# Tuning a nanobody against EthD

The nanobody covered a patch of loop and helix on EthD, an ethyl tert-butyl ether degradation protein from Nectriaceae. One stretch of this surface offered a tryptophan among aspartates, and another mixed aliphatic and polar residues. Every structure and every effect on binding described here is a computational prediction, not an experimental measurement.

Target sequence: MPANTTILYPKLRDDAWFDLDYYVSKHMALVADKWAPFGLLNWQVLKFVADDGHEPEYSIGAFCTWESLEGAKEAISSPESKIIFQDIVNFSSIKPLHMMATIEGGASVGQ

Starting nanobody: QVQLQESGGGLVQAGGSLRLSCAASGNISIIKAMGWYRQAPGKEREFVAAIPNDGRTIYADSVKGRFTISRDNAKNTVYLQMNSLKPEDTAVYYCASVLDDYWGQGTQVTVSS

In silico complex, binder last:
């Protein structure tokens, strides 16, 4: 069953920093390299934006699609993930929230 | 455990310079990324500068071009060179590990006009 992992970084306070360019160009390349063998299929990094004057509770999200939930669990618990988690200090002063999900539906819309 | 000790704070006139030091001791092999933060009386703490594991430097906009963060790995010490100081830089300055929640006790910097 295809799965998703979701990473959310909270809204930046005055005592926080996040290096988005490093995250997208370096960290996510490392993630793809280490997690592809476990069935990582794709990733997206989103920068959340204000809507109707309301600032989002989160600043940055990463959304990964996996061949299976089992593969995602194996990847995250694997020794290969140590270097991924150790890299967080290179781009973030804040800890992310992490969630796993099964994908319960989806479609392309259009022609 | 990790202990962080700041030094180098003091009173300086506007336009002057100070160099802060943050010496780390204890189980320091797990602490690679460090930052400087500051808190003025009655204000929230704010980020000043960081030096991640890879040696890049990151600065708050308010200090870019005036402050320089550096690291001496042989001495387990991180420095903050503060030039062109302004009264607005008056604060207690703290060093801290990135994500590991180890903090120094702070050193006072006072910039007189």
């Amino acid at each position: 069953m295809p799965a998703n992992t979701t990473i959310l970084y909270p809204k930046l306070r005055d005592d926080a920093w996040f290096d988005l360019d490093y995250y997208v160009s370096k960290h996510m390349a490392l993630v793809a390299d280490k997690w592809a063998p476990f069935g990582l299929l794709n990733w997206q990094v989103l920068k959340f934006v204000a809507d109707d004057g309301h600032e989002p509770e989160y600043s940055i999200g990463a959304f990964c699609t996996w061949e299976s939930l089992e593969g995602a669990k194996e990847a995250i618990s694997s020794p290969e993930s140590k270097i991924i988690f150790q890299d967080i200090v290179n781009f973030s002063s804040i800890k992310p929230l992490h969630m796993m999900a099964t994908i319960e539906g989806g479609a392309s819309v259009g022609q | 455990q990790v202990q962080l000790q700041e030094s180098g704070g003091g009173l300086v006139q506007a336009g002057g310079s100070l160099r802060l030091s943050c010496a780390a001791s204890g189980n320091i092999s797990i602490i690679k990324a460090m930052g400087w933060y500051r808190q003025a009386p009655g204000k929230e703490r704010e980020f000043v500068a960081a030096i991640p594991n890879d040696g890049r430097t990151i600065y708050a906009d308010s200090v870019k071009g005036r402050f320089t963060i550096s690291r001496d790995n042989a001495k387990n010490t991180v420095y903050l060179q503060m030039n062109s100081l302004k009264p607005e830089d008056t604060a207690v300055y703290y060093c801290a590990s990135v994500l590991d929640d180890y903090w120094g006790q702070g050193t006072q910097v006072t910039v007189s006009s």

Residues are numbered sequentially along each chain, not by an antibody scheme. At the start, the binder's framework met target D14, D15 and W17, while CDR2 reached target W17, D19, Y22 and N90. CDR1 touched target V89, and CDR3 lay against target W17 and several residues from I88 to K95. Each mutant was made from the best design so far, the incumbent, and compared with it.

## Mutant 1: D54M

D54M, in CDR2, ranked worse and was discarded. Methionine kept the backbone hydrogen bond to target N90 and added packing there, but binder R56 lost its contact with target Y22 and its hydrogen bond to the N90 backbone. The longer side chain may have crowded the arginine.

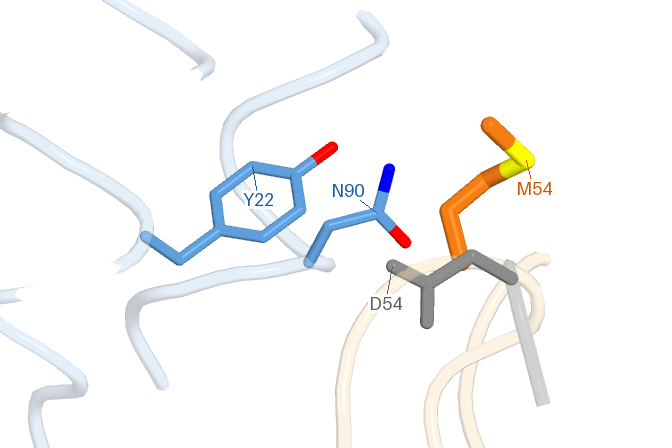
D54M beside target Y22 and N90, with the old side chain in gray, the new one in orange and target residues in blue. Here and below, any dashes link polar atoms that lie close in one sampled model; the text follows the consensus of the predictions, so the two can differ.

## Mutant 2: V98P

The CDR3 substitution V98P was computed to be favorable and gave a new incumbent. Valine had rested against target W17 and V89, whereas proline only grazed target S93. Elsewhere, binder Y37 gained a hydrogen bond to target W17, and binder K32 and R45 settled against target V89 and D15, respectively. Proline restricts the backbone and projects less, which may have let the rest of the nanobody seat better.

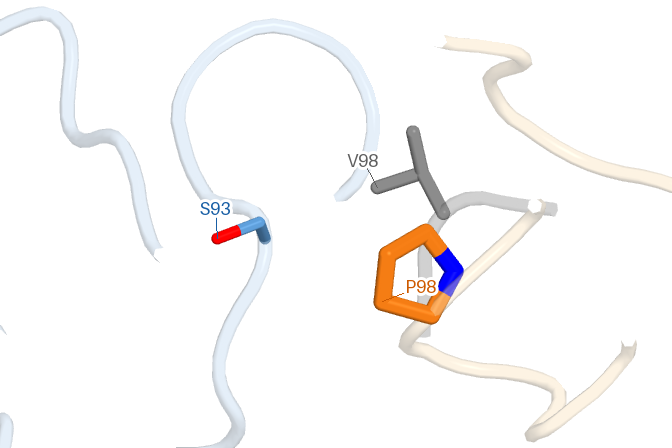
V98P near target S93, with the old binder superposed on the new pose.

## Mutant 3: A50W and L99W

Combining A50W in CDR2 with L99W in CDR3 was predicted to be very harmful. The alanine had touched target W17, and the leucine had fitted against target I88, V89, S93, I94 and K95. The mutant could not be placed reliably, so its contacts were unknown. Tryptophan was plausibly too bulky at one or both sites.

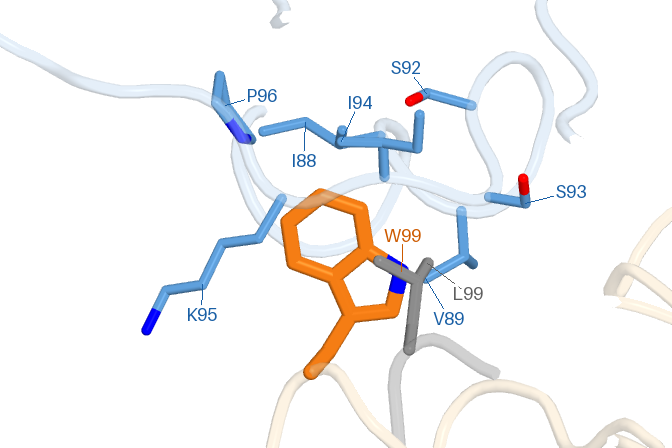
L99W with target I88, V89 and S92 through P96.

## Mutant 4: R56K and L99K

R56K with L99K ranked far worse, and no trustworthy bound arrangement emerged. Binder R56 had formed a salt bridge with target D19 while also reaching Y22 and N90. Lysine preserves its charge but lacks the flat, hydrogen-bonding guanidinium group. At binder position 99, lysine would bring charge to a partly nonpolar patch. Either change could have been responsible.

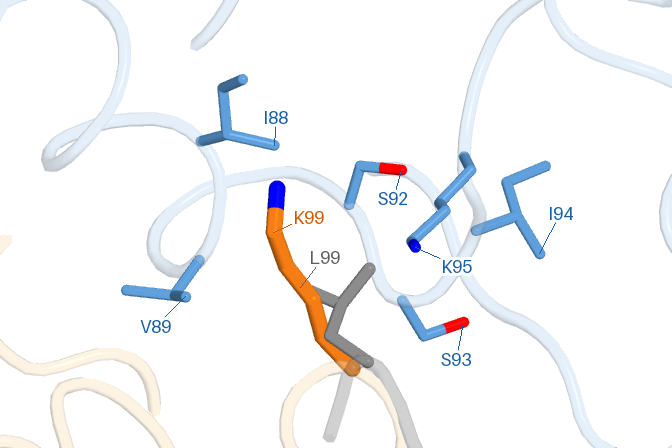
L99K with target I88, V89 and S92 through K95.

## Mutant 5: P98I

P98I was expected to hurt binding greatly, so proline stayed. Isoleucine pressed against target S93 and, like the original valine, W17. The hydrogen bond from binder Y37 to W17 disappeared, as did the packing of binder R45 against target D15. A branched side chain here seemed to make local contact at the framework's expense.

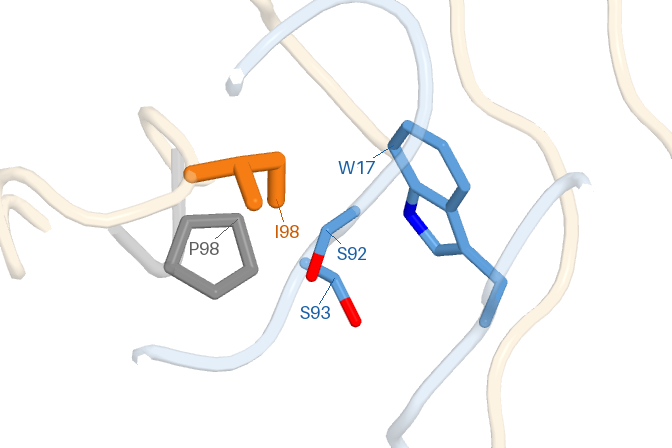
P98I beside target W17, S92 and S93.

## Mutant 6: L99R

On its own, L99R was computed to be unfavorable. Arginine stayed against target V89 and S93 and hydrogen-bonded to the I94 backbone, but gave up leucine's packing with I88, I94 and K95. The polar bond apparently did not repay the lost nonpolar contact.

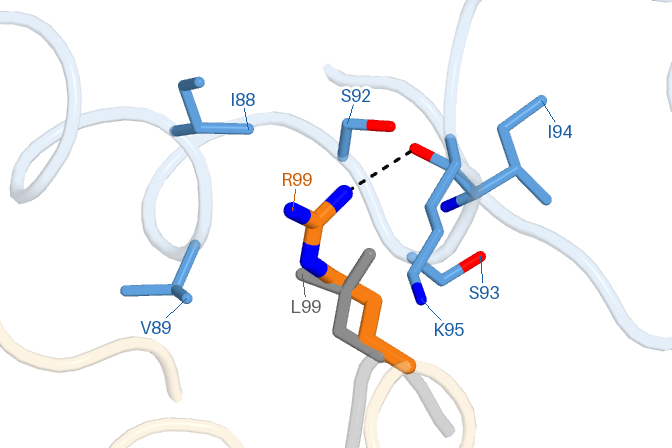
L99R near target I88, V89 and S92 through K95.

## Mutant 7: N53W and R56F

The CDR2 pair N53W and R56F ranked far worse than the incumbent. Tryptophan retained the backbone hydrogen bond to target N90. Phenylalanine merely brushed target D19, losing arginine's salt bridge and its contacts with target Y22 and N90. That loss was the likelier cause, though not isolated. New packing by binder P52 on target W17 and binder I58 on target D19 did not compensate.

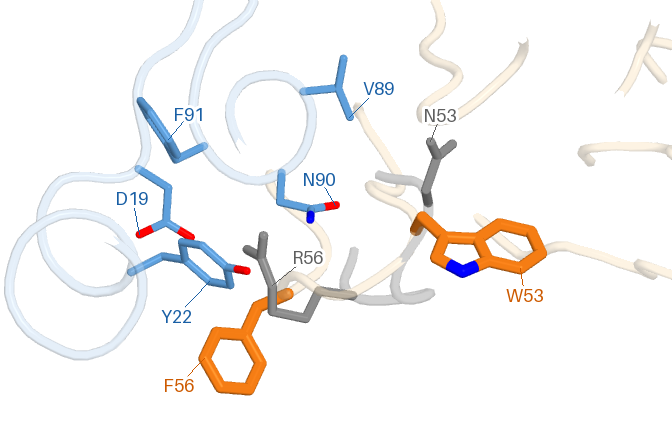
R56F and N53W with target D19, Y22, V89, N90 and F91.

## Mutant 8: A33N and N53H

Together, A33N in CDR1 and N53H in CDR2 were predicted to be helpful, and both were carried forward. Alanine had touched only target V89, while asparagine also reached W17 and hydrogen-bonded to the S92 backbone. Histidine shifted the backbone hydrogen bond of binder position 53 from target N90 to V89 and packed there too. Binder P52 gained contact with target W17, and binder L99 lost target K95. An amide pairing with exposed backbone was a plausible benefit, but neither substitution could be credited alone.

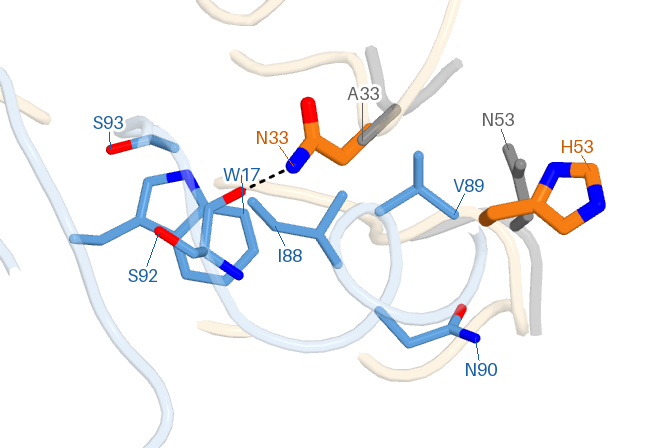
A33N and N53H among target W17, I88, V89, N90, S92 and S93.

## Mutant 9: A50T and H53L

With A50T and H53L, both in CDR2, the design ranked better and became the incumbent. Threonine lay against target W17, as alanine had. Leucine gave up histidine's contacts with target V89 and restored the backbone hydrogen bond to N90, while binder P52 left target W17. Threonine may have filled the space beside the tryptophan better, but the contacts did not clearly explain the gain.

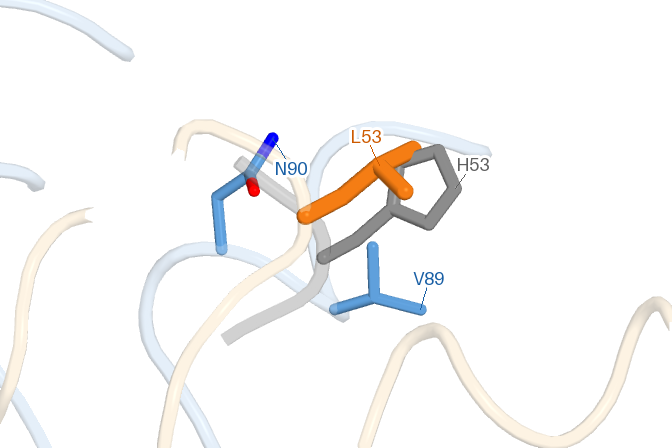
H53L beside target V89 and N90.

## Mutant 10: D54M

In the new background, D54M was again computed to be unfavorable. Methionine kept the backbone bond and packed against target Y22 and N90, and binder L99 regained target K95. However, binder R56 let go of Y22 and N90, and binder N33 lost its bond to target S92. Methionine appeared to compete with arginine for the same surface.

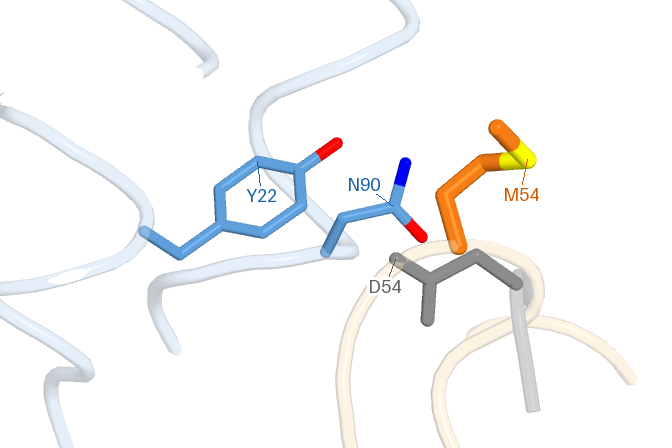
D54M with target Y22 and N90.

## Mutant 11: S29D

S29D was predicted to be harmless but no improvement, and the incumbent stood. Neither serine nor aspartate at this CDR1 position made lasting contact with the target, which probably explains why the added charge mattered so little.

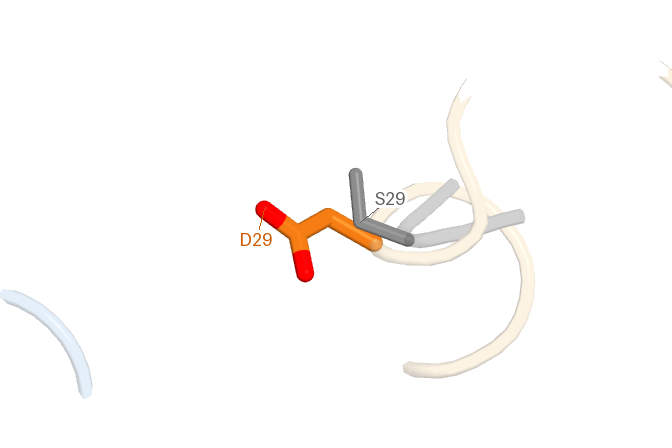
S29D, with no target residue close enough to be drawn.

## Mutant 12: I31V and D54M

Pairing I31V with D54M was expected to hurt. Binder position 31, in CDR1, had no stable target contact before or after. Methionine added packing on target N90, while binder R56 again lost target Y22 and N90, and binder N33 its bond to target S92. The resemblance to mutant 10 pointed to methionine.

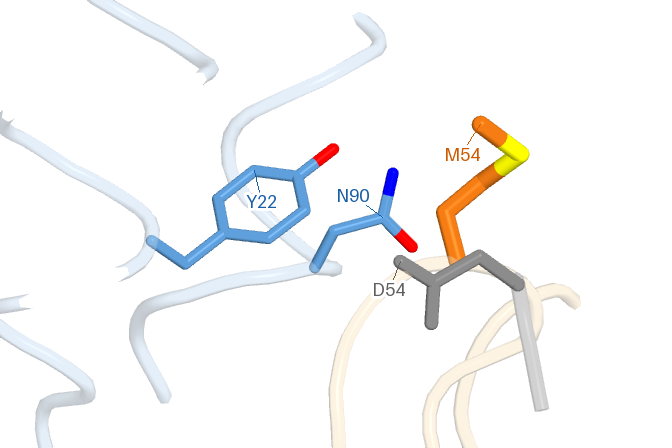
D54M near target Y22 and N90.

## Mutant 13: L53N and D54M

The mutant carrying L53N and D54M ranked worse. Asparagine, the original residue at binder position 53, only skimmed target N90, where leucine had made a backbone hydrogen bond. Methionine lay against target Y22 and N90, with the same losses at binder R56 and N33. Any separate cost of the reversion remained unclear.

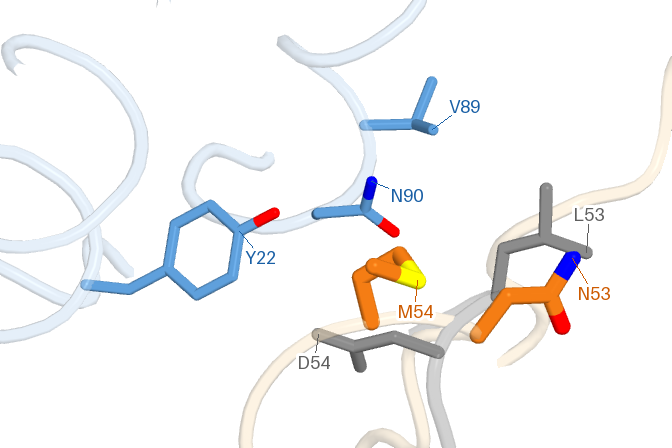
D54M and L53N with target Y22, V89 and N90.

## Mutant 14: S29D and D54M

S29D plus D54M was predicted to be harmful. Binder D29 found no steady partner on the target, and methionine added packing on target N90. Binder R56 gained packing against target D19, but the earlier losses at R56 and N33 recurred. Since S29D alone was neutral, methionine was the probable cause.

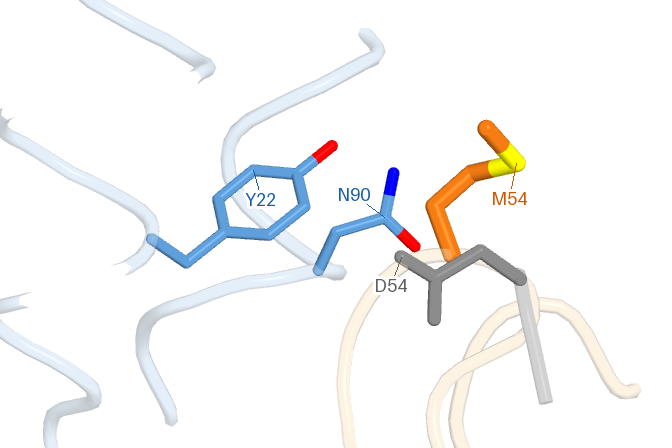
D54M alongside target Y22 and N90.

## Mutant 15: I31V

By itself, I31V ranked about level with the incumbent and was not retained. Neither side chain engaged the target consistently, so shortening it presumably cost nothing. This supported attributing the decline in mutant 12 to D54M.

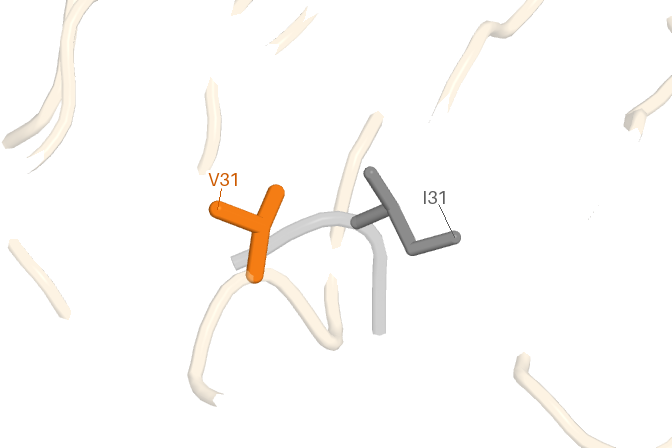
I31V, with no target residue near enough to appear.

## Mutant 16: D54H and R56N

D54H with R56N was computed to be neutral, leaving the incumbent in place. Histidine kept the backbone bond to target N90. Asparagine replaced the salt bridge to target D19 with a hydrogen bond and did not reach Y22 or N90. Binder N33 lost its bond to target S92, and binder L99 regained target K95.

Similar losses had accompanied D54M, so they could not fully explain its penalty. A polar partner for target D19 may have been enough, provided binder positions 54 and 56 did not crowd each other.

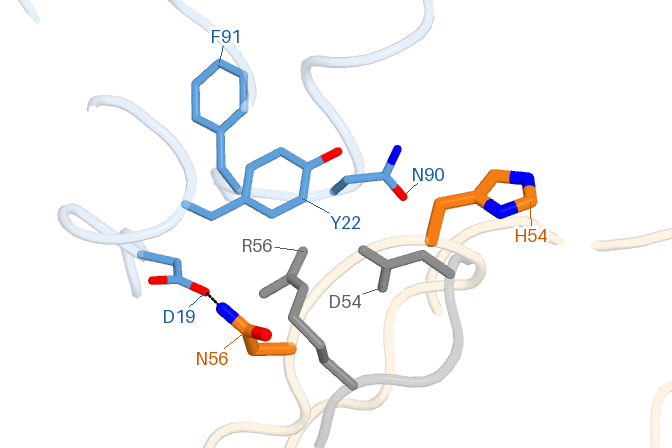
R56N and D54H with target D19, Y22, N90 and F91.

## Mutant 17: I58H and L99T

I58H in CDR2 and L99T in CDR3 were together expected to hurt severely. Isoleucine had lain against target W17 and D19, and leucine against target I88, V89, S93 and I94. No dependable model of the new complex was obtained. Both substitutions made hydrophobic contact residues more polar, so lost packing at either site was a reasonable suspect.

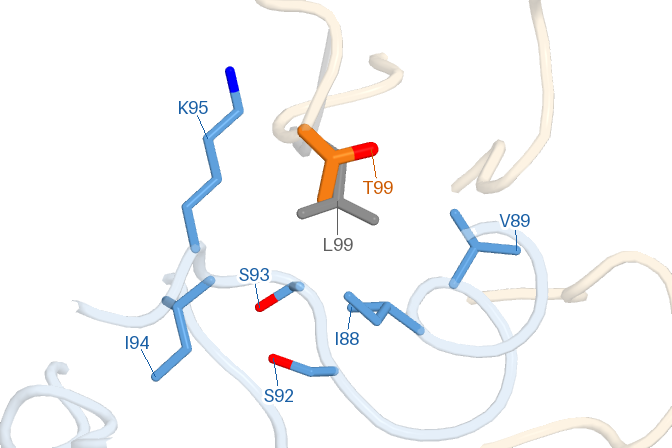
L99T with target I88, V89 and S92 through K95.

## Mutant 18: D54R

D54R ranked far worse and was rejected. Like methionine, arginine kept the backbone bond and packed against target Y22 and N90, while binder R56 lost those partners and binder N33 its bond to target S92. The contacts did not explain the larger penalty, although repulsion between the neighboring arginines may have added to the crowding.

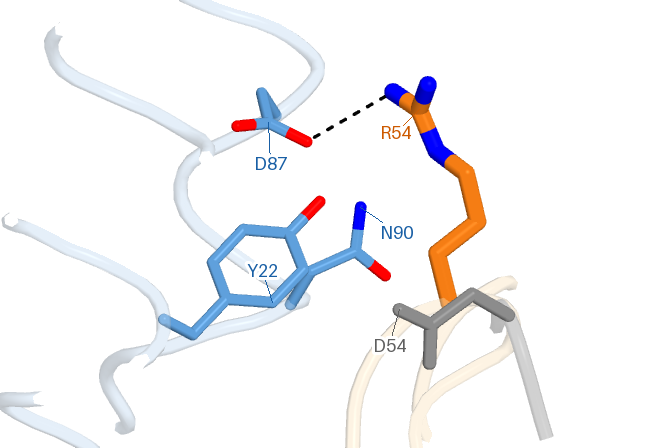
D54R beside target Y22, D87 and N90.

## The final design and what the target favors

The best design was mutant 9, which carried A33N, A50T, N53L and V98P relative to the start. It ranked far better than the starting nanobody, and its interface was predicted with confidence.

Final sequence: QVQLQESGGGLVQAGGSLRLSCAASGNISIIKNMGWYRQAPGKEREFVATIPLDGRTIYADSVKGRFTISRDNAKNTVYLQMNSLKPEDTAVYYCASPLDDYWGQGTQVTVSS

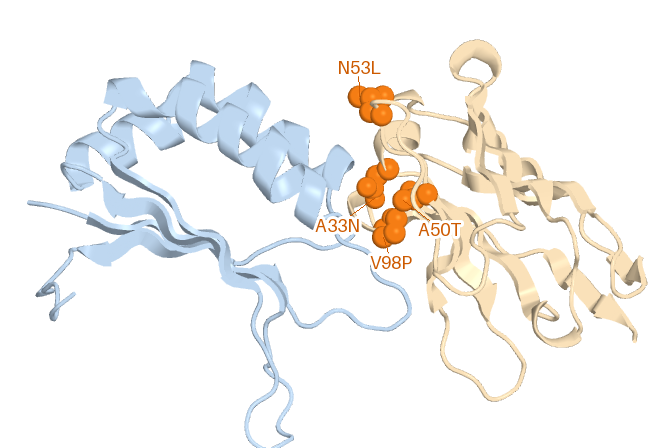
The whole final complex, with the target in pale blue, the binder in pale orange and side chains that differ from the start as orange spheres.

The predictions favored a binder that surrounded target W17 with Y37, F47, T50 and I58, while binder R45 formed a salt bridge with target D15. In CDR3, they preferred proline at 98 over valine or isoleucine, and leucine at 99 against target I88, V89 and I94. Asparagine at binder position 33 bonded to the target backbone, though it was favored only as part of a pair, as were threonine at 50 and leucine at 53. The backbone at binder positions 53 and 54 held target N90, and position 56 seemed to need a hydrogen-bond donor suited to target D19.

The predictions argued against methionine or arginine at binder position 54 beside R56, and against arginine at 99. Tryptophan at 50 or 53, lysine or phenylalanine at 56, histidine at 58, and bulky or polar residues at 99 also appeared in poorly ranked pairs, where blame could not be divided. The substitutions at binder positions 29 and 31 made little predicted difference.